The site on this translation elongation factor-like protein, from a Candidatus Heimdallarchaeota archaeon, posed a mixed chemical problem. Its strands and loops presented basic and acidic side chains, hydrophobic groups and exposed backbone, all of which an antibody Fv had to accommodate at once. All structures and outcomes described here were predicted by a model, and none was measured in an experiment.

Target sequence: MLAEEKVGEVFKFFAEPSVAAINVSDEIKIGDEIQFLGATTCFKMKVKSMEIEGESVEKVTAGQKVGIKVPERVRPNDEVYRVTE

Starting Fv: VH: EVQLQESGPSLVKPSQTLSLTCSVTGDAITSDIWSWIRKFPGNKLEYMGYIYDDGSTSYHPSLKSRISITRDTSKNQHYLQLSSVTTEDTATYYCANGIPEYWGEGTLVTVSA VL: DIVLTQSPATLSVTPGDSVSLSCRASQSVEIMLHWYQQKSHESPRLLIKYVSHRESGIPSRFSGSGSGTDFTLSINSVETEDFGMYFCQQAYSSDMTFGGGTKLEIK

Predicted starting complex, target first:
């Protein structure tokens, strides 16, 4: 089992609300721990909420675009990984 | 895919300003960071500095008083200026994008009286 | 500055040997550690990003491991096209740095 699996890629960051807009490539659920990795980006967070077009969702799957509030700035093309034990 | 090409003089005299251009083609111009990296004789690499997608910069502290990285987004170019060069600035200069996973071909700049 | 110390400086091997190249950081860089190959007359080529993530198109004989301060690039069964310089690079701090390199050469 892989320790990390890519689940998405950032395509936009909304600075005022501090929201990463993510193209999803694999499932993300509330409660997952995810890691953002980019040229200057490296942090982990627990997924506490997700929104699609302003509406809260509990789960997203490949092909969806999701907004996730993040504790640090992210940048386009930053990769998103699910962290597993 | 991103393609990068350095251009500028191959010979610069001590105390002058080294000016290089990186011309960028492809579809990644608005993402990641854009960097200047040089390789000295003896195969030592130095990360000189970089410019973010929003135009802000970060420079290596040893170069901070002499370096400027700028860009012209309408031309898809970014630029390196290194002032007050000495023979110790002789190196191959690369522009690069991202981690970086994309590198230019590099251009040798010799600083000689 | 975060200093990256690569060892050995030169590694002489016969094709088919398996080798490990070391990169040690003067302080933790977490997983912000990348590996590059540079052959004669070529630009550097990203091999491994974030310690262990092999870049697309890189042969599976290359792998990376480590965390924090001690990192290893492994080449299983070296091929003749693998000879050249190998560099580690940290992106943990805004003052990004490279290691001094390891030259992989034919015995």
């Amino acid at each position: 089992m892989l320790a990390e699996e890519k689940v998405g890629e950032v395509f936009k960051f909304f600075a005022e609300p501090s929201v990463a807009a993510i193209n999803v490539s694999d499932e993300i659920k509330i409660g997952d721990e995810i890691q953002f990795l980019g040229a200057t980006t490296c942090f982990k967070m627990k997924v506490k909420s997700m929104e699609i077009e302003g509406e809260s969702v509990e789960k997203v799957t490949a092909g969806q675009k999701v907004g996730i509030k993040v504790p640090e700035r992210v940048r386009p093309n930053d990769e998103v990984y699910r962290v597993t034990e | 895919e991103v393609q990068l090409q350095e251009s500028g003089p191959s010979l610069v005299k001590p105390s002058q300003t080294l000016s290089l251009t990186c011309s960028v083609t492809g579809d990644a111009i608005t993402s990641d960071i854009w960097s200047w990296i040089r390789k000295f004789p003896g195969n030592k690499l130095e990360y000189m500095g970089y410019i973010y997608d929003d135009g802000s910069t970060s420079y290596h502290p040893s170069l901070k008083s002499r370096i400027s990285i700028t860009r012209d987004t309408s031309k898809n170019q970014h630029y390196l200026q290194l002032s007050s060069v000495t023979t110790e600035d002789t190196a191959t200069y690369y522009c690069a994008n991202g981690i970086p996973e994309y590198w230019g071909e590099g251009t040798l700049v010799t600083v000689s009286a | 500055d975060i200093v990256l110390t690569q060892s050995p400086a030169t590694l002489s091997v016969t094709p088919g040997d398996s080798v490990s190249l070391s990169c040690r950081a003067s302080q933790s860089v977490e997983i912000m550690l990348h590996w590059y190959q540079q052959k004669s007359h070529e630009s550097p080529r990203l091999l491994i990003k974030y310690v262990s993530h092999r870049e697309s198109g890189i042969p599976s004989r290359f792998s990376g491991s480590g965390s924090g301060t001690d990192f290893t690039l492994s080449i299983n069964s070296v091929e003749t096209e693998d000879f050249g310089m190998y560099f580690c690079q940290q992106a943990y701090s805004s003052d990004m740095t490279f290691g001094g390199g390891t030259k992989l050469e034919i015995k």

Binder residues are marked heavy or light, and unmarked residues belong to the target. Numbering runs sequentially along each chain. Each variant was made from, and compared with, the best design so far, called the parent sequence.

At the start, heavy I33 lay against A39, heavy Y50 against T40, and heavy Y52 against T40 and R75. Light I31 and light Y50 met L37, and this tyrosine also hydrogen-bonded to the G38 backbone. Light K49 formed a salt bridge with E79.

## Variant 1: heavy S31R/D32V/Y52L/G98A

For the heavy S31R/D32V/Y52L/G98A variant, the predicted binding affinity declined. In CDR-H1, heavy R31 rested on N77, and heavy V32 met P76 in place of an aspartate that had sat near the like-charged D78. However, heavy L52 kept only the R75 contact of the tyrosine, while heavy I33 lost A39 and light Y50 stopped packing against G38. Those losses may have outweighed the relief of charge repulsion. The starting design remained the parent sequence.

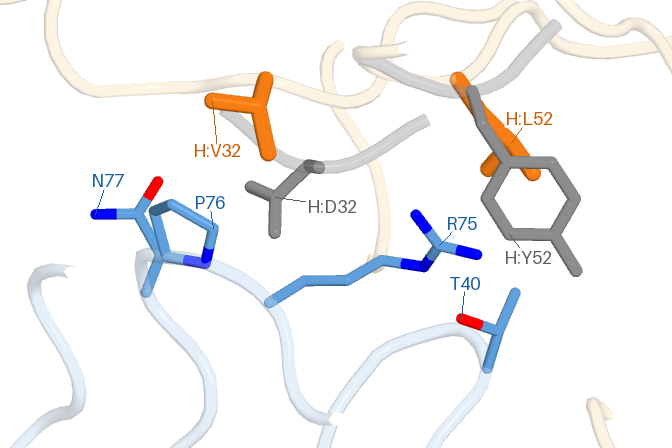
Heavy Y52L/D32V near T40, R75, P76 and N77, with old side chains in gray, new ones in orange and target residues in blue. Only one of the repeated predictions is pictured each time, with dashes for its possible hydrogen bonds; a bond that most other predictions lack is treated as absent in the text.

## Variant 2: heavy S31N/D32N/Y52G/S56D

The predicted outcome of heavy S31N/D32N/Y52G/S56D for engagement of the target was an improvement. In CDR-H2, heavy S56 had made no lasting contact, whereas the aspartate formed salt bridges with R73 and R75. Heavy G52 gave up the tyrosine's packing, but heavy I33 and heavy D53 now lay against R75, and heavy D53 paired with R73. Heavy N31 made a backbone hydrogen bond with N77, and heavy D32N removed the negative charge near D78.

Removing the ring plausibly let an acidic loop close around the arginines, although no change was tested alone. All four were carried forward.

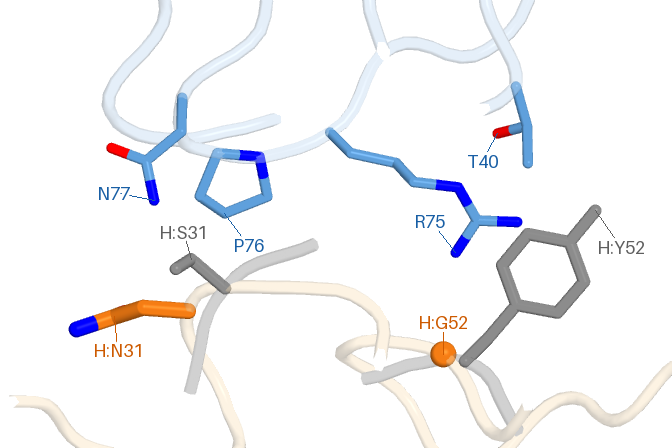
Heavy S31N/Y52G with T40, R75, P76 and N77.

## Variant 3: heavy N31R/Y50E/D56R, light K49Y

With heavy N31R/Y50E/D56R and light K49Y present, the binder's predicted hold loosened greatly. The complex could not be modelled reliably, so the new contacts were unknown. In the parent sequence, heavy D56 had paired with R73 and R75, and light K49 with E79. Reversing the first charge and removing the second probably spoiled the electrostatic match on both chains.

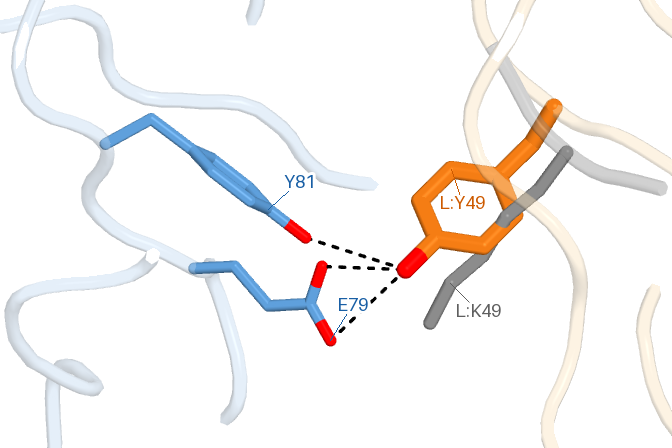
Light K49Y with E79 and Y81.

## Variant 4: heavy G52Q/D53Y/G98A, light I31L

The modelled grip of the variant with heavy G52Q/D53Y/G98A and light I31L was far looser than before. Heavy Y53 still lay against R75 and P76 and added a hydrogen bond to the P76 backbone, but a neutral ring could not replace the aspartate's salt bridges with R73 and R75. Heavy D54 also lost R73, and heavy I33 came away from A39 and R75. Light L31 met L37 as isoleucine had, which suggested that the damage lay mainly in the heavy chain.

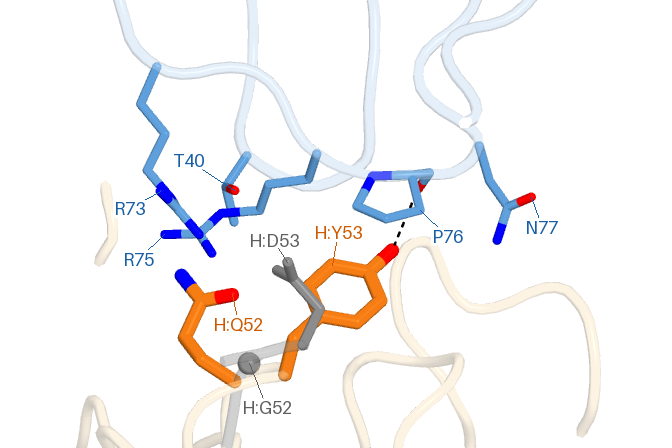
Heavy D53Y/G52Q with T40, R73, R75, P76 and N77.

## Variant 5: heavy D53R, light I31W/K49Y/Y50F

For the variant with heavy D53R and light I31W/K49Y/Y50F, the computed affinity declined sharply. No trustworthy arrangement of the complex emerged, leaving only the old contacts as clues. The changes put a positive charge where an acid had met R73 and R75, enlarged a side chain beside L37, and removed both the partner of E79 and the hydroxyl available to G38. Any of these could have contributed.

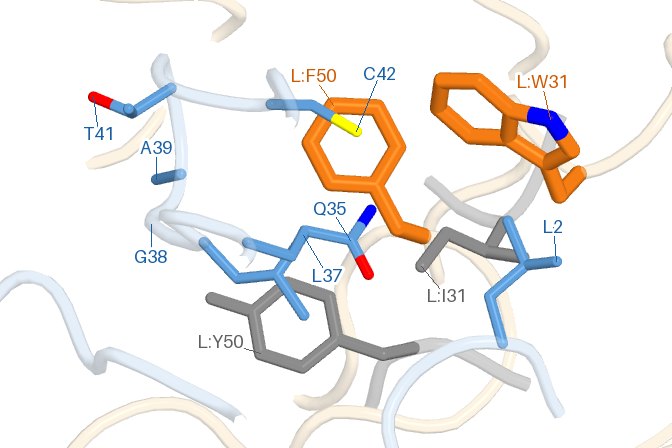
Light I31W/Y50F with L2, Q35, L37, G38 and nearby target residues.

## Variant 6: heavy I33T/Y50R

The predicted outcome of heavy I33T/Y50R for target engagement was a loss. The smaller, more polar heavy T33 kept A39 but no longer reached R75. Heavy R50 touched T40 as the tyrosine had. Heavy D54 gained a salt bridge with R75, but heavy D56 lost R73 and light Y50 lost its packing against G38. Reduced packing, or a new cation in the acidic loop, may have been responsible.

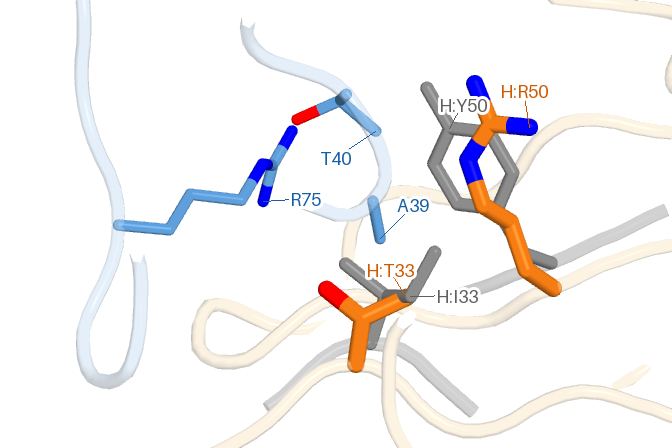
Heavy I33T/Y50R with A39, T40 and R75.

## Variant 7: heavy I99V, light Y50K/S52T/A91W

Once heavy I99V and light Y50K/S52T/A91W were present, the modelled hold loosened greatly. Heavy V99 and light W91 both gained packing against A39, and the tryptophan also met T40. But light K50, though still on L37, lacked the hydrogen bond to G38. Nearby, light K49 lost E79 and light H53 lost its packing on Y81. The added contact around A39 apparently could not compensate for disruption in and beside CDR-L2.

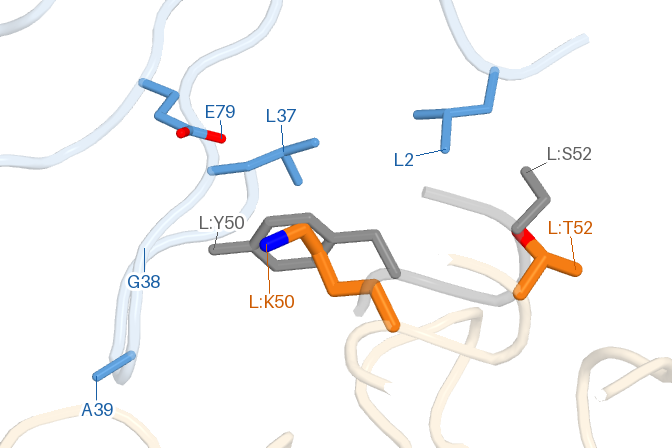
Light Y50K/S52T with L2, L37, G38, A39 and E79.

## Variant 8: heavy N31K/Y50H/D53E, light Y50V

With heavy N31K/Y50H/D53E and light Y50V, the predicted grip was much looser than before. Heavy K31 preserved the backbone hydrogen bond with N77, and heavy E53 preserved the salt bridges. By contrast, heavy H50 only grazed T40, and light V50 kept L37 but lost G38 entirely. Heavy I33 also slipped off R75. The tyrosine replacements therefore seemed the likelier causes.

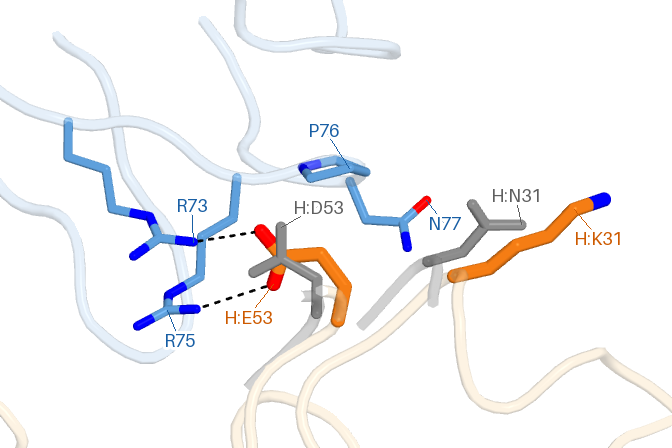
Heavy D53E/N31K with R73, R75, P76 and N77.

## Variant 9: heavy Y50N/D53E/G98A, light Y50F

For the variant with heavy Y50N/D53E/G98A and light Y50F, the expected affinity declined. Heavy E53 again paired with both arginines, but heavy N50 lost T40. Light F50 covered L37 and G38, yet had no hydroxyl to bond to the backbone. Heavy I99 took over from heavy I33 at A39, and heavy D56 lost R75. Suspicion again fell on the tyrosine replacements, without separating them.

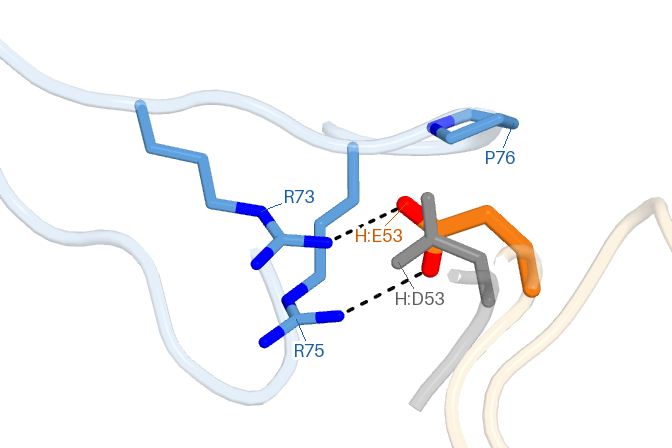
Heavy D53E with R73, R75 and P76.

## Variant 10: light H53V/A91G

The computed outcome of light H53V/A91G for target engagement was an improvement. In the parent sequence, light H53 had both touched and hydrogen-bonded to Y81, and valine kept only the nonpolar contact. In CDR-L3, light G91 merely brushed A39, as alanine had. Heavy I99 gained packing against A39, while light Y50 lost it against G38.

Removing a methyl group may have made room for CDR-H3, but the contacts did not clearly explain the gain. Both changes entered the parent sequence.

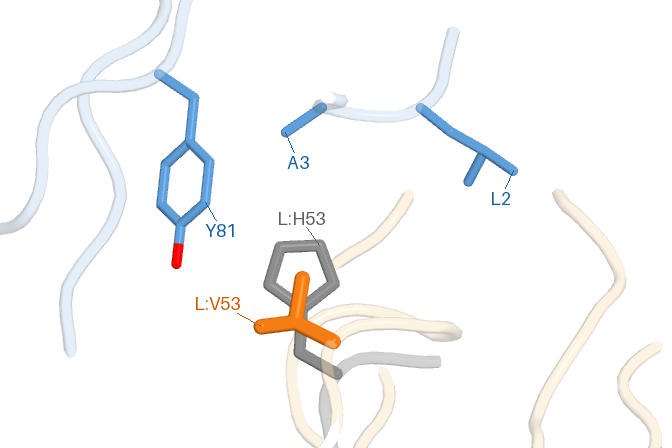
Light H53V with L2, A3 and Y81.

## Variant 11: heavy T30I, light K49G

With heavy T30I and light K49G present, the predicted hold loosened. Glycine at this light-chain framework position abolished the salt bridge with E79, and light V53 lost Y81. CDR-H1 gained some contacts: heavy N32 engaged R75 and the P76 backbone, and heavy I33 reached T40, while heavy I30 took over the N77 hydrogen bond from heavy N31. The missing lysine was thus the more probable cause.

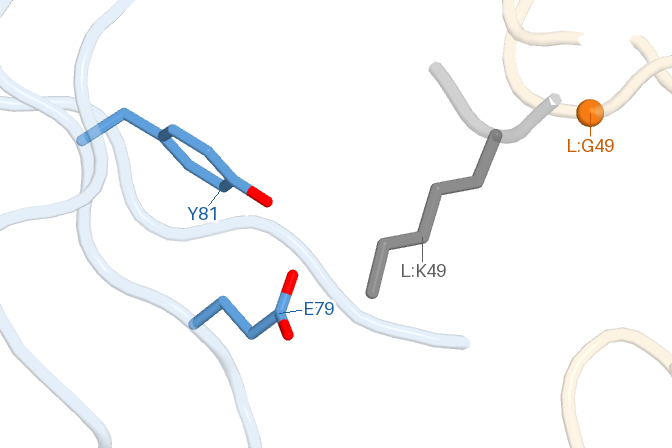
Light K49G with E79 and Y81.

## Variant 12: heavy N31I, light Y50H

The modelled grip of the variant with heavy N31I and light Y50H was looser than before. Heavy I31 traded the N77 hydrogen bond for packing against P76. Light H50 stayed on L37 but lost the bond to G38, perhaps because histidine has a shorter reach than tyrosine. Light V53 also left Y81. New contacts from heavy N32 to the P76 backbone and from heavy I33 to T40 apparently did not make up the difference.

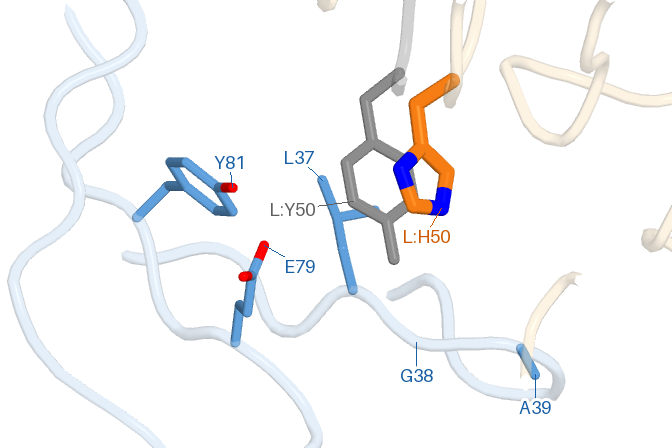
Light Y50H with L37, G38, A39, E79 and Y81.

## Variant 13: heavy N31S/Y50H, light K49T/Y50F

For the variant with heavy N31S/Y50H and light K49T/Y50F, the predicted affinity declined steeply. Heavy S31 retained the backbone bond with N77, but heavy H50 only skimmed T40. Light T49 had no pairing with E79, light F50 lay against G38 without a hydrogen bond, and light V53 lost Y81. The size of the decline was consistent with several losses adding together.

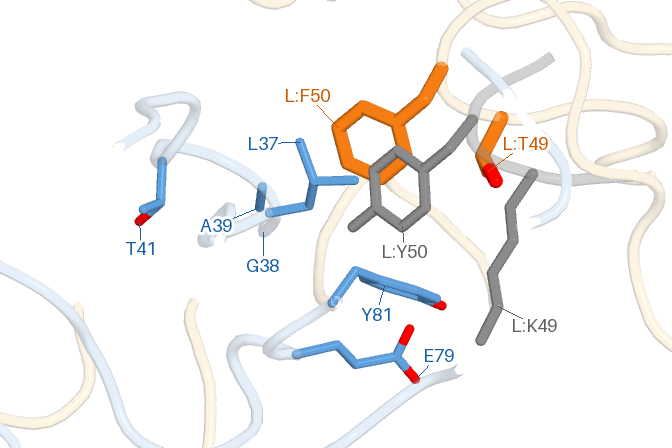
Light Y50F/K49T with L37, G38, E79, Y81 and nearby target residues.

## Variant 14: heavy I33Q/D53R

The predicted outcome of heavy I33Q/D53R for target engagement was a large loss. The binder's placement was too uncertain to assign contacts. Glutamine replaced a hydrophobic partner of A39 and R75, and arginine replaced an acid paired with R73 and R75. Charge repulsion was a reasonable inference, since all three variants with arginine at heavy position 53 or 56 lacked a reliable complex.

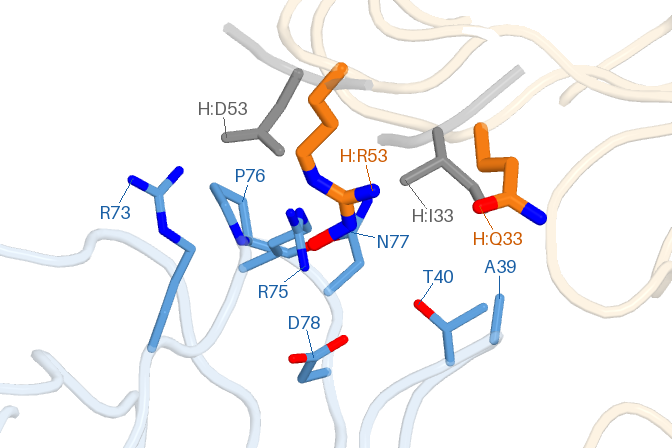
Heavy D53R/I33Q with A39, R73, R75, P76 and nearby target residues.

## Variant 15: heavy I29V/I33V, light I31L/M96K

With heavy I29V/I33V and light I31L/M96K present, the predicted hold tightened. Light M96 had scarcely reached A39, whereas lysine hydrogen-bonded to its backbone, presumably by donating to the carbonyl. In CDR-L1, light L31 kept L37 and extended to L2 and Q35. Heavy V33 preserved the contacts with A39 and R75, and heavy position 29 still made no lasting contact.

The light-chain changes offered the likeliest explanation, though neither was isolated, and light I31L had shown no such extra reach in variant 4. All four changes were kept.

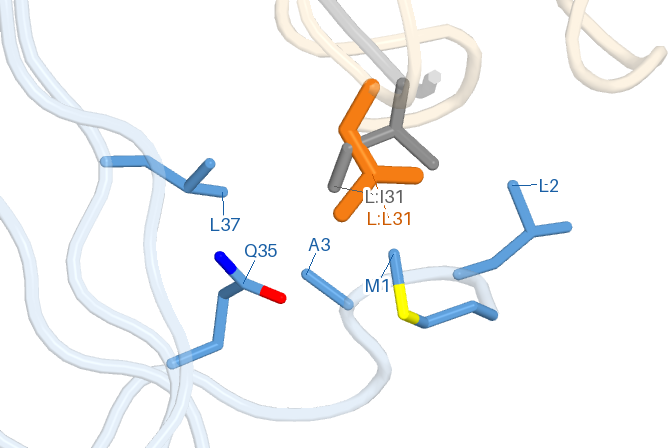
Light I31L with M1, L2, A3, Q35 and L37.

## The resulting design

Variant 15 was the best overall and was predicted to bind far better than the starting Fv. It carried heavy I29V/S31N/D32N/I33V/Y52G/S56D and light I31L/H53V/A91G/M96K.

Final Fv: VH: EVQLQESGPSLVKPSQTLSLTCSVTGDAVTNNVWSWIRKFPGNKLEYMGYIGDDGDTSYHPSLKSRISITRDTSKNQHYLQLSSVTTEDTATYYCANGIPEYWGEGTLVTVSA VL: DIVLTQSPATLSVTPGDSVSLSCRASQSVELMLHWYQQKSHESPRLLIKYVSVRESGIPSRFSGSGSGTDFTLSINSVETEDFGMYFCQQGYSSDKTFGGGTKLEIK

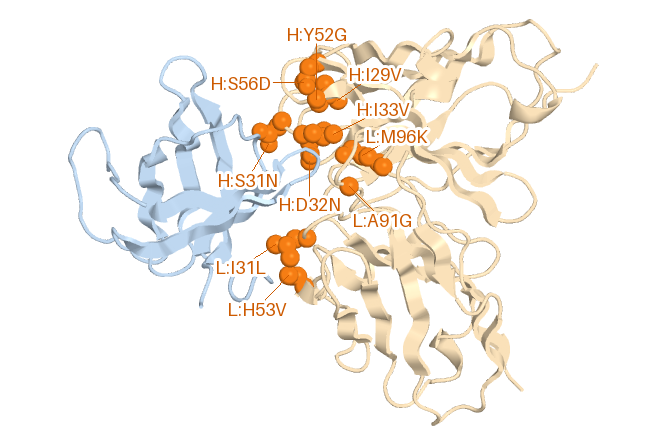
The whole final complex, with the target in pale blue, the binder in pale orange and side chains that differ from the start as orange spheres.

## What the predictions favored

On the heavy chain, the predictions favored an acidic CDR-H2 facing R73 and R75, with aspartates at positions 53, 54 and 56 and glycine at 52. Beside it, they favored aliphatic side chains at heavy 33 and 99 against A39, tyrosine at heavy 50 against T40, and a backbone hydrogen bond between heavy 31 and N77.

On the light chain, they favored lysine at 49 for E79, tyrosine at 50 for L37 and the G38 backbone, and lysine at 96 for the A39 backbone. Leucine at light 31 and valine at light 53 supplied nonpolar contact with L37 and Y81, respectively, while light E30 and light M32 lay against C42.

Because changes always came in groups, these preferences remained inferences. The predictions consistently disfavored designs that put arginine into the acidic heavy-chain loop, made heavy 33 polar, removed light K49, or replaced the tyrosine at position 50 of either chain.